Q: The target is a bacterial protein, plasmid maintenance system killer, and the starting design is a 63-residue minibinder.

Target: MIRDFADREAERIWSGRKSRKLPPDMQSVALRKLRLLNQARALSDLRIPPGNRLEAPKGDRSGQFSIRINDQWRICFVWTEGGPAHVEIVDYHG

Starting design: MDLREGIERFLEMVRRVAEAKSKEELNREFEDFSRYLQEAGAPSEIYNAFLRLMLEVHRRKMQ

Predicted starting complex, target first:
Amino acid sequence: MIRDFADREAERIWSGRKSRKLPPDMQSVALRKLRLLNQARALSDLRIPPGNRLEAPKGDRSGQFSIRINDQWRICFVWTEGGPAHVEIVDYHG
Amino acid sequence: MDLREGIERFLEMVRRVAEAKSKEELNREFEDFSRYLQEAGAPSEIYNAFLRLMLEVHRRKMQ
Repeated sequence: MIRDFADREAERIWSGRKSRKLPPDMQSVALRKLRLLNQARALSDLRIPPGNRLEAPKGDRSGQFSIRINDQWRICFVWTEGGPAHVEIVDYHG
Repeated sequence: MDLREGIERFLEMVRRVAEAKSKEELNREFEDFSRYLQEAGAPSEIYNAFLRLMLEVHRRKMQ
């Protein structure tokens, strides 16, 4: 179960509201991915479906994981024993 | 959400999942139904129950 958000826009989408700051065409997918994240009981659950492209990013986000929304956007989070924490939607341009 | 359509789509999804021979077929069926539920405005409880079923089926078929 999602423990907390590090991103107001991700939290807004989670609560069923639209974000004015994120592209409108990715928000429904983002919500579906957040719902999946909330139901995951183990990190390995997030490899399903494989299009999630579950990754452990290096560098600035070391210690985090991400799953794909589309070619530009990902959901980043810390996986804790209590569930995913510090959830945020990130522009994945590099 | 149209209940009759939802039940018919669910039963069709279950049949295709039972017949799936590959990870790709299984994933396609689950992704299609996930999108349908969201677009149809399914109550959160229904959506969450589907996700738990999906994860359990994957664990059993893909281990």

How does the binder sit?

A: All structures and binding outcomes here are computed, not measured. The binder's second helix rests Asn27 on target Pro49, and Arg35 and Gln38 on target Arg32. Its third helix lays Tyr47, Asn48, Leu51, Leu55 and His58 across target Arg35, Leu36, Gln39, Asp45 and Ile48.

Q: What does changing binder Glu31 to Arg do?

A: It causes a large predicted loss. Glu31, on the second helix, only grazes target Pro49, and the variant cannot be placed reliably. A positive charge may be unwelcome near target Arg32.

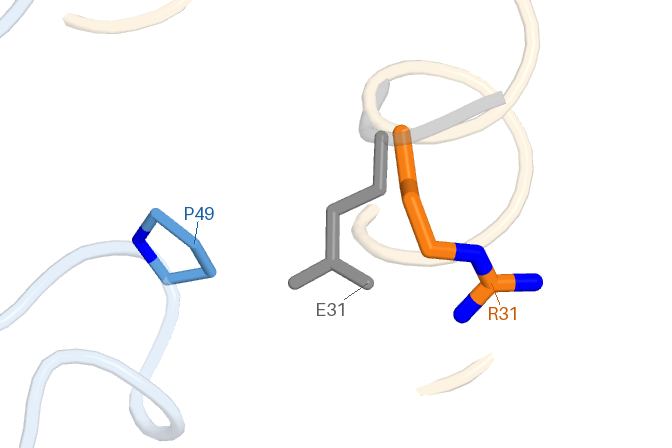
Binder Glu31 to Arg beside target Pro49, with the old side chain gray, the new one orange and the target blue. Each close-up shows one of several predicted models, with close polar atoms joined by dashes; the description keeps to bonds found in a majority of the models.

Q: And binder Asn27 to Val?

A: Predicted binding is about the same, so the change is not kept. Asn lies against target Pro49 and Val against Pro50, apparently an even trade.

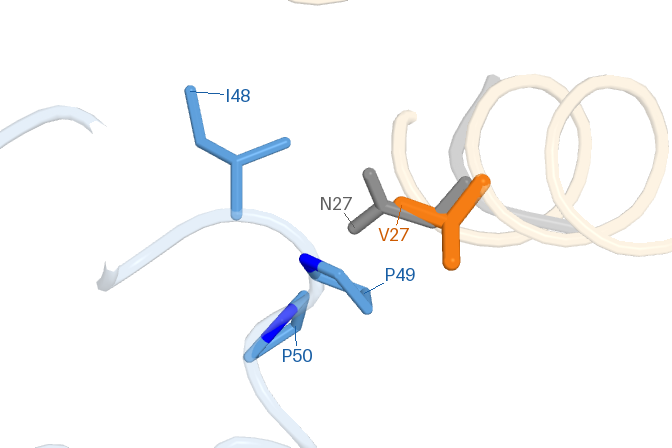
Binder Asn27 to Val, with target Ile48, Pro49 and Pro50.

Q: What about Ser34 to Tyr, on the binder's second helix?

A: This variant scores far below the start. Ser34 just brushes target Arg32, and with Tyr no dependable binding arrangement emerges. The rigid aromatic ring may fit poorly here.

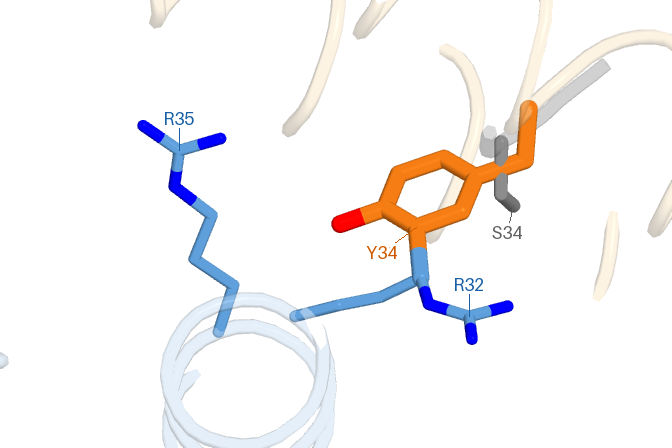
Binder Ser34 to Tyr, with target Arg32 and Arg35.

Q: How does binder Tyr47 to Glu fare?

A: Predicted binding is much weaker. Tyr47 leans on target Arg35, whereas the variant's placement is uncertain. Glu could in principle pair with arginine, but the ring's broad surface seems to matter more.

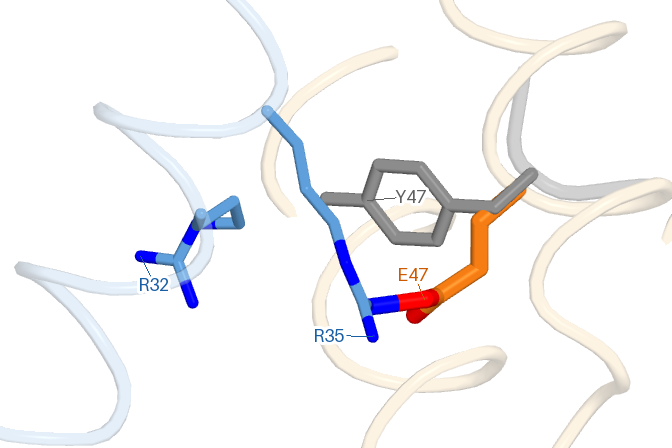
Binder Tyr47 to Glu, with target Arg32 and Arg35.

Q: Suppose binder Asn27 changes to Asp?

A: It scores about level with the start, which remains the best design so far. Asp keeps the contact with target Pro49 and adds Pro50, but binder Arg52 loses its hydrogen bond to target Gln39, perhaps cancelling any benefit.

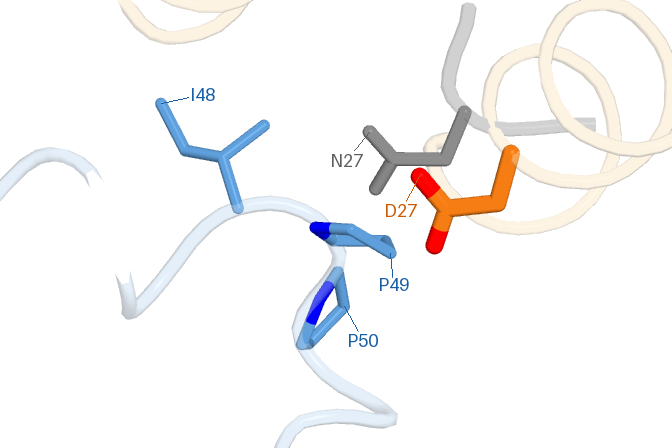
Binder Asn27 to Asp, with target Ile48, Pro49 and Pro50.

Q: What comes of binder Ser34 to Leu?

A: A large predicted gain, making this the best design so far. Like Ser, Leu hardly reaches target Arg32, so direct contact does not explain it. Binder Gln38 gains a hydrogen bond to that arginine, while binder Leu55 leaves target Asp45. Leu favors helices more than Ser or Tyr does, and may steady the second helix.

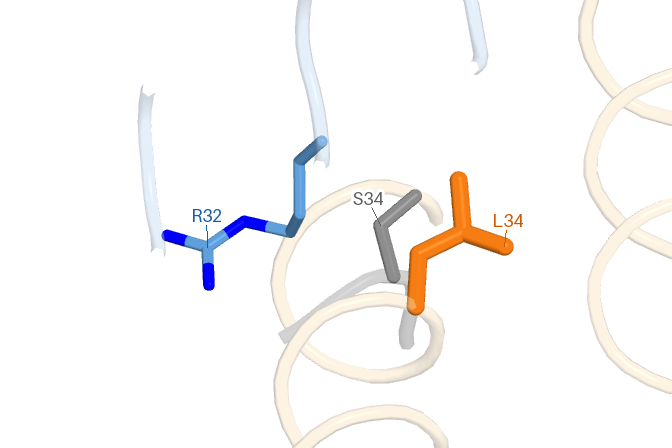
Binder Ser34 to Leu, with target Arg32.

Q: With Leu34 in place, what does binder Tyr47 to Glu do?

A: Again the predicted loss is large. Tyr47 now rests against both Arg32 and Arg35 of the target, and the variant has no trustworthy placement. Opposite charge alone seems a poor substitute for that packing.

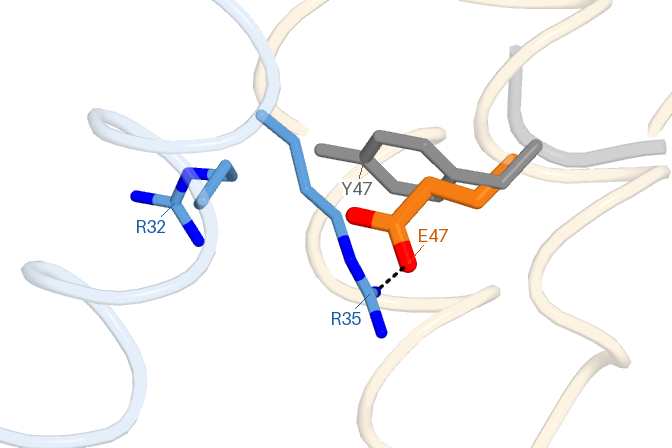
Binder Tyr47 to Glu, alongside target Arg32 and Arg35.

Q: And Lys23 to Asp, on the binder's second helix?

A: It scores above the Leu34 design and is carried forward. Neither side chain holds a steady target contact, and binder Gln38 loses its hydrogen bond to target Arg32, so the contacts offer no explanation. Asp might suit the beginning of the helix, or the extra negative charge might complement this arginine-rich site.

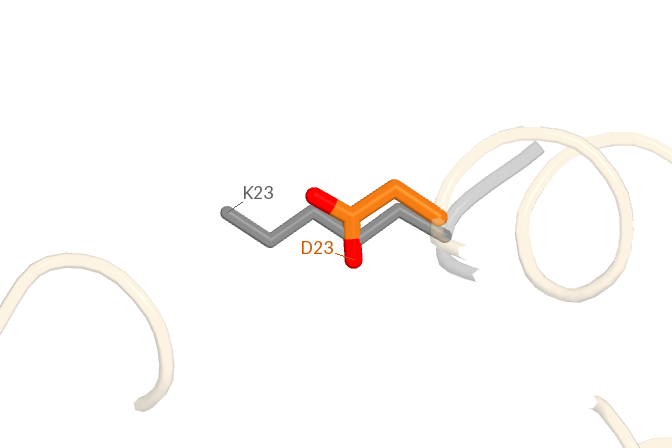
Binder Lys23 to Asp, with no target residue near enough to draw.

Q: What if binder Asn27 changes to Asp alongside Asp23 and Leu34?

A: Predicted binding is much stronger, and this becomes the best design so far. Where Asn touched target Pro49, Asp sits against Pro50 and hydrogen bonds to the backbone of target Gly51. Binder Asp23 and Leu26 also settle on target Pro50, and binder Phe30 on target Ile48. Some contacts go, including binder Gln38's hydrogen bond to the target Ser28 backbone. The same change was neutral in the starting design, so its value appears to depend on one or both earlier changes.

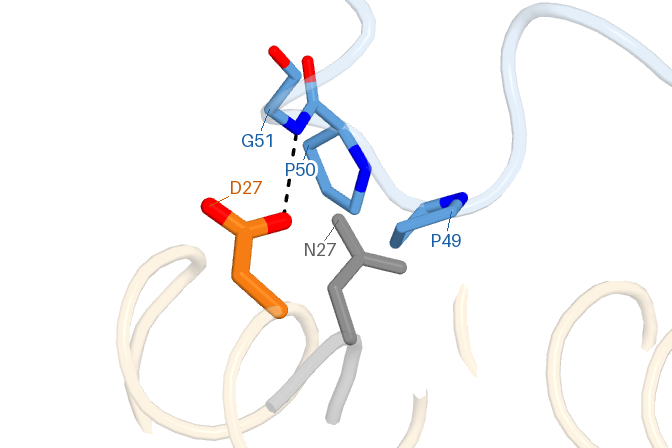
Binder Asn27 to Asp, with the old binder laid onto the new pose beside target Pro49, Pro50 and Gly51.

Q: How about binder Asn48 to Ser?

A: That brings a large predicted loss. Asn48 lies against target Gln39, and with Ser the binder finds no convincing position. The shorter side chain may fail to reach.

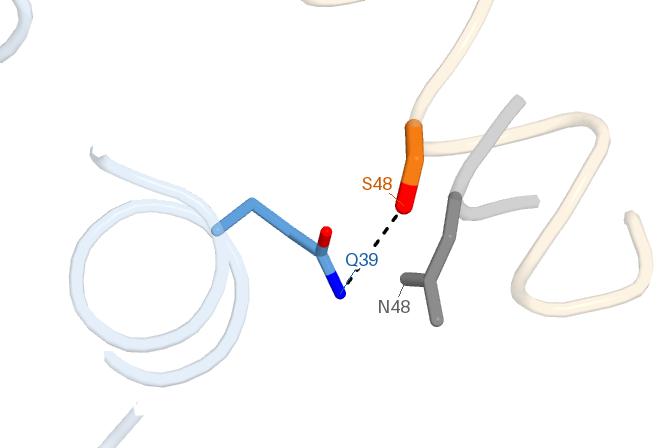
Binder Asn48 to Ser, with target Gln39.

Q: What happens with binder Leu55 to Gln?

A: The variant scores far below the best design so far. Leu nestles against target Leu36 and Ile48. Gln keeps Ile48 and hydrogen bonds to the target Asp45 backbone, but gives up Leu36. Binder Asp23 and Leu26 also leave target Pro50, and the bond to target Gly51 disappears. A polar amide seems ill suited to this hydrophobic patch.

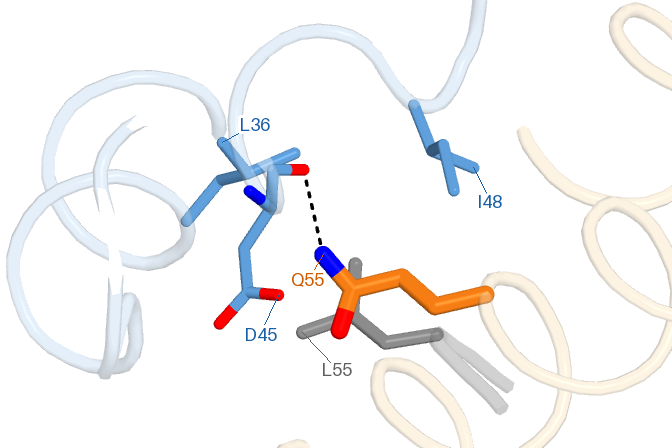
Binder Leu55 to Gln, with target Leu36, Asp45 and Ile48.

Q: And binder Asp27 to Gly?

A: Binding is predicted to be far weaker. Gly merely skims target Pro49, losing Asp's hold on target Pro50 and Gly51. Binder Asp23 and Leu26 come off that same Pro50, and binder Phe30 off target Ile48, which suggests that Asp27 anchors its neighbors.

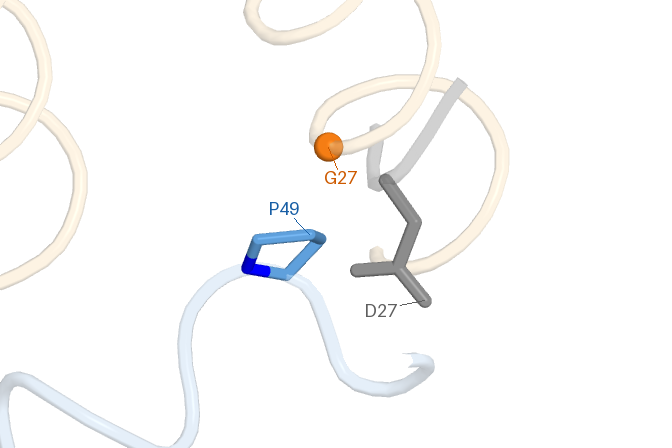
Binder Asp27 to Gly, with the old binder laid onto the new pose beside target Pro49.

Q: What does binder Glu31 to Lys do?

A: It gives a large predicted loss. In the best design so far, Glu31 forms a salt bridge with target Arg32, while the Lys variant cannot be positioned with confidence. Reversing the charge probably turns attraction into repulsion.

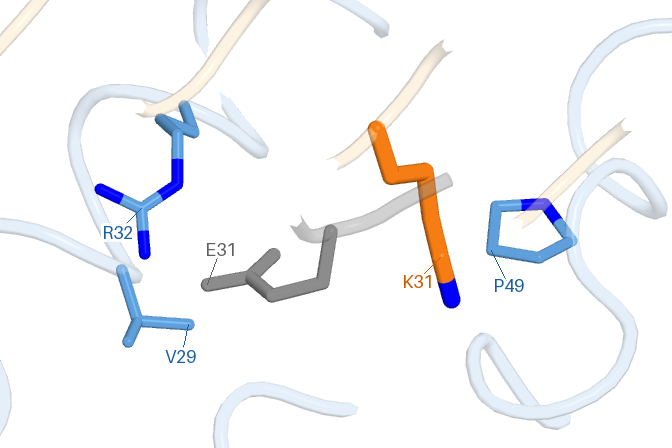
Binder Glu31 to Lys, with target Val29, Arg32 and Pro49.

Q: How does binder Asp27 to Val compare?

A: It scores far below the best design so far. The binder shifts, and Val meets target Pro49 instead of Pro50 and Gly51. Binder Asp23, Leu26 and Phe30 lose the same contacts as with Gly. Val's side chain cannot hydrogen bond, which supports the idea that Asp's bond holds this end in place.

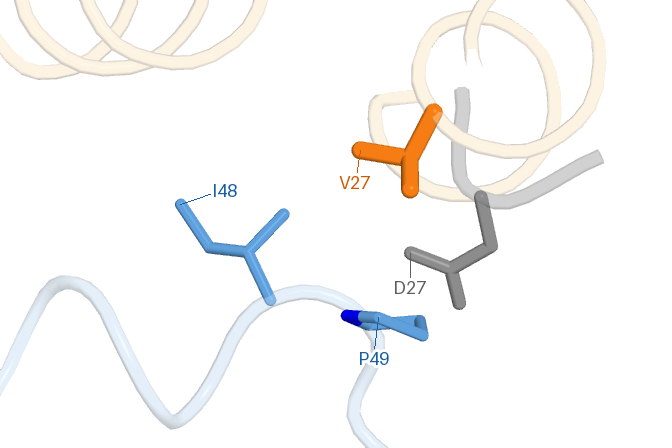
Binder Asp27 to Val, with the old binder laid onto the new pose beside target Ile48 and Pro49.

Q: What about binder Leu55 to Arg?

A: Predicted binding is much weaker. On the target, Arg keeps Ile48, touches Asp45, and hydrogen bonds to Gln39 and the Leu36 backbone. However, Leu's packing against target Leu36 is gone, and binder Arg52 loses its bond to the target Gln39 backbone. As with Gln, new hydrogen bonds apparently cannot replace a hydrophobic fit.

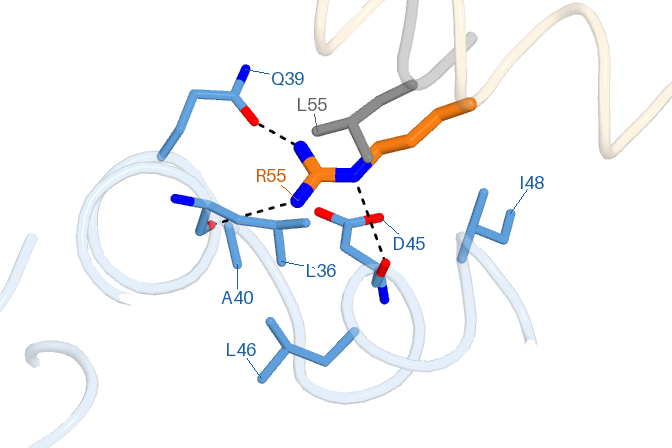
Binder Leu55 to Arg, with target residues including Leu36, Gln39, Asp45 and Ile48.

Q: And binder Glu31 to Leu?

A: The result is a large predicted loss. Leu cannot make Glu's salt bridge with target Arg32, and how the variant would sit is unclear. Since a neutral residue fares badly too, the negative charge itself probably matters.

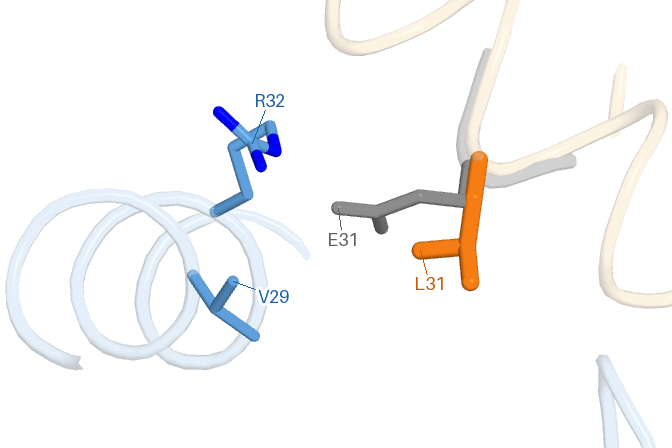
Binder Glu31 to Leu, with the variant laid onto the earlier design's pose beside target Val29 and Arg32.

Q: Which design is best overall?

A: The one combining Lys23 to Asp, Asn27 to Asp and Ser34 to Leu. Its predicted binding is far stronger than the start's, and its interface is modelled with confidence.

Final design: MDLREGIERFLEMVRRVAEAKSDEELDREFEDFLRYLQEAGAPSEIYNAFLRLMLEVHRRKMQ

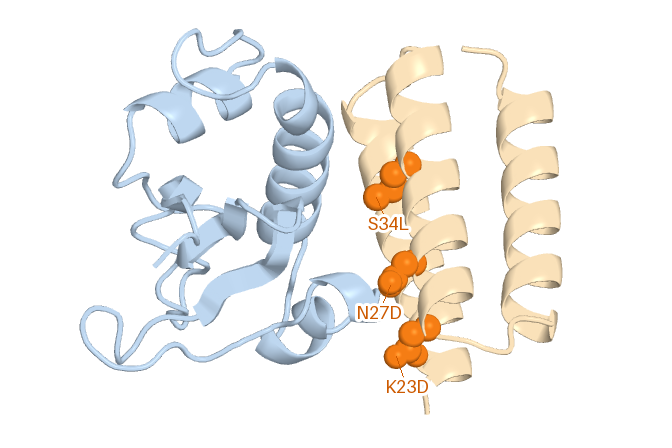
The whole final complex, with the target pale blue, the binder pale orange and the side chains that differ from the start as orange spheres.

Q: So what does this target want from a binder?

A: On the binder's second helix, the predictions favor well-placed acids: Glu31 to pair with target Arg32, and Asp27 to meet target Pro50 and the Gly51 backbone. Asp27 pays off in the design that already has Asp23 and Leu34, both of which first help with little or no direct contact. Binder Leu26 and Phe30 add nonpolar packing around target Ile48 to Pro50, though no variant tests them.

On the third helix, they favor aromatic Tyr47 against target Arg35, the amide of Asn48 against target Gln39, and hydrophobic Leu55 against target Leu36 and Ile48.

They argue against giving the binder a positive or nonpolar residue at 31, Tyr at 34, Glu at 47, Ser at 48, or a polar or charged residue at 55, even one that adds hydrogen bonds. Once Asp27 engages the target backbone, they also disfavor replacing it with Gly or Val.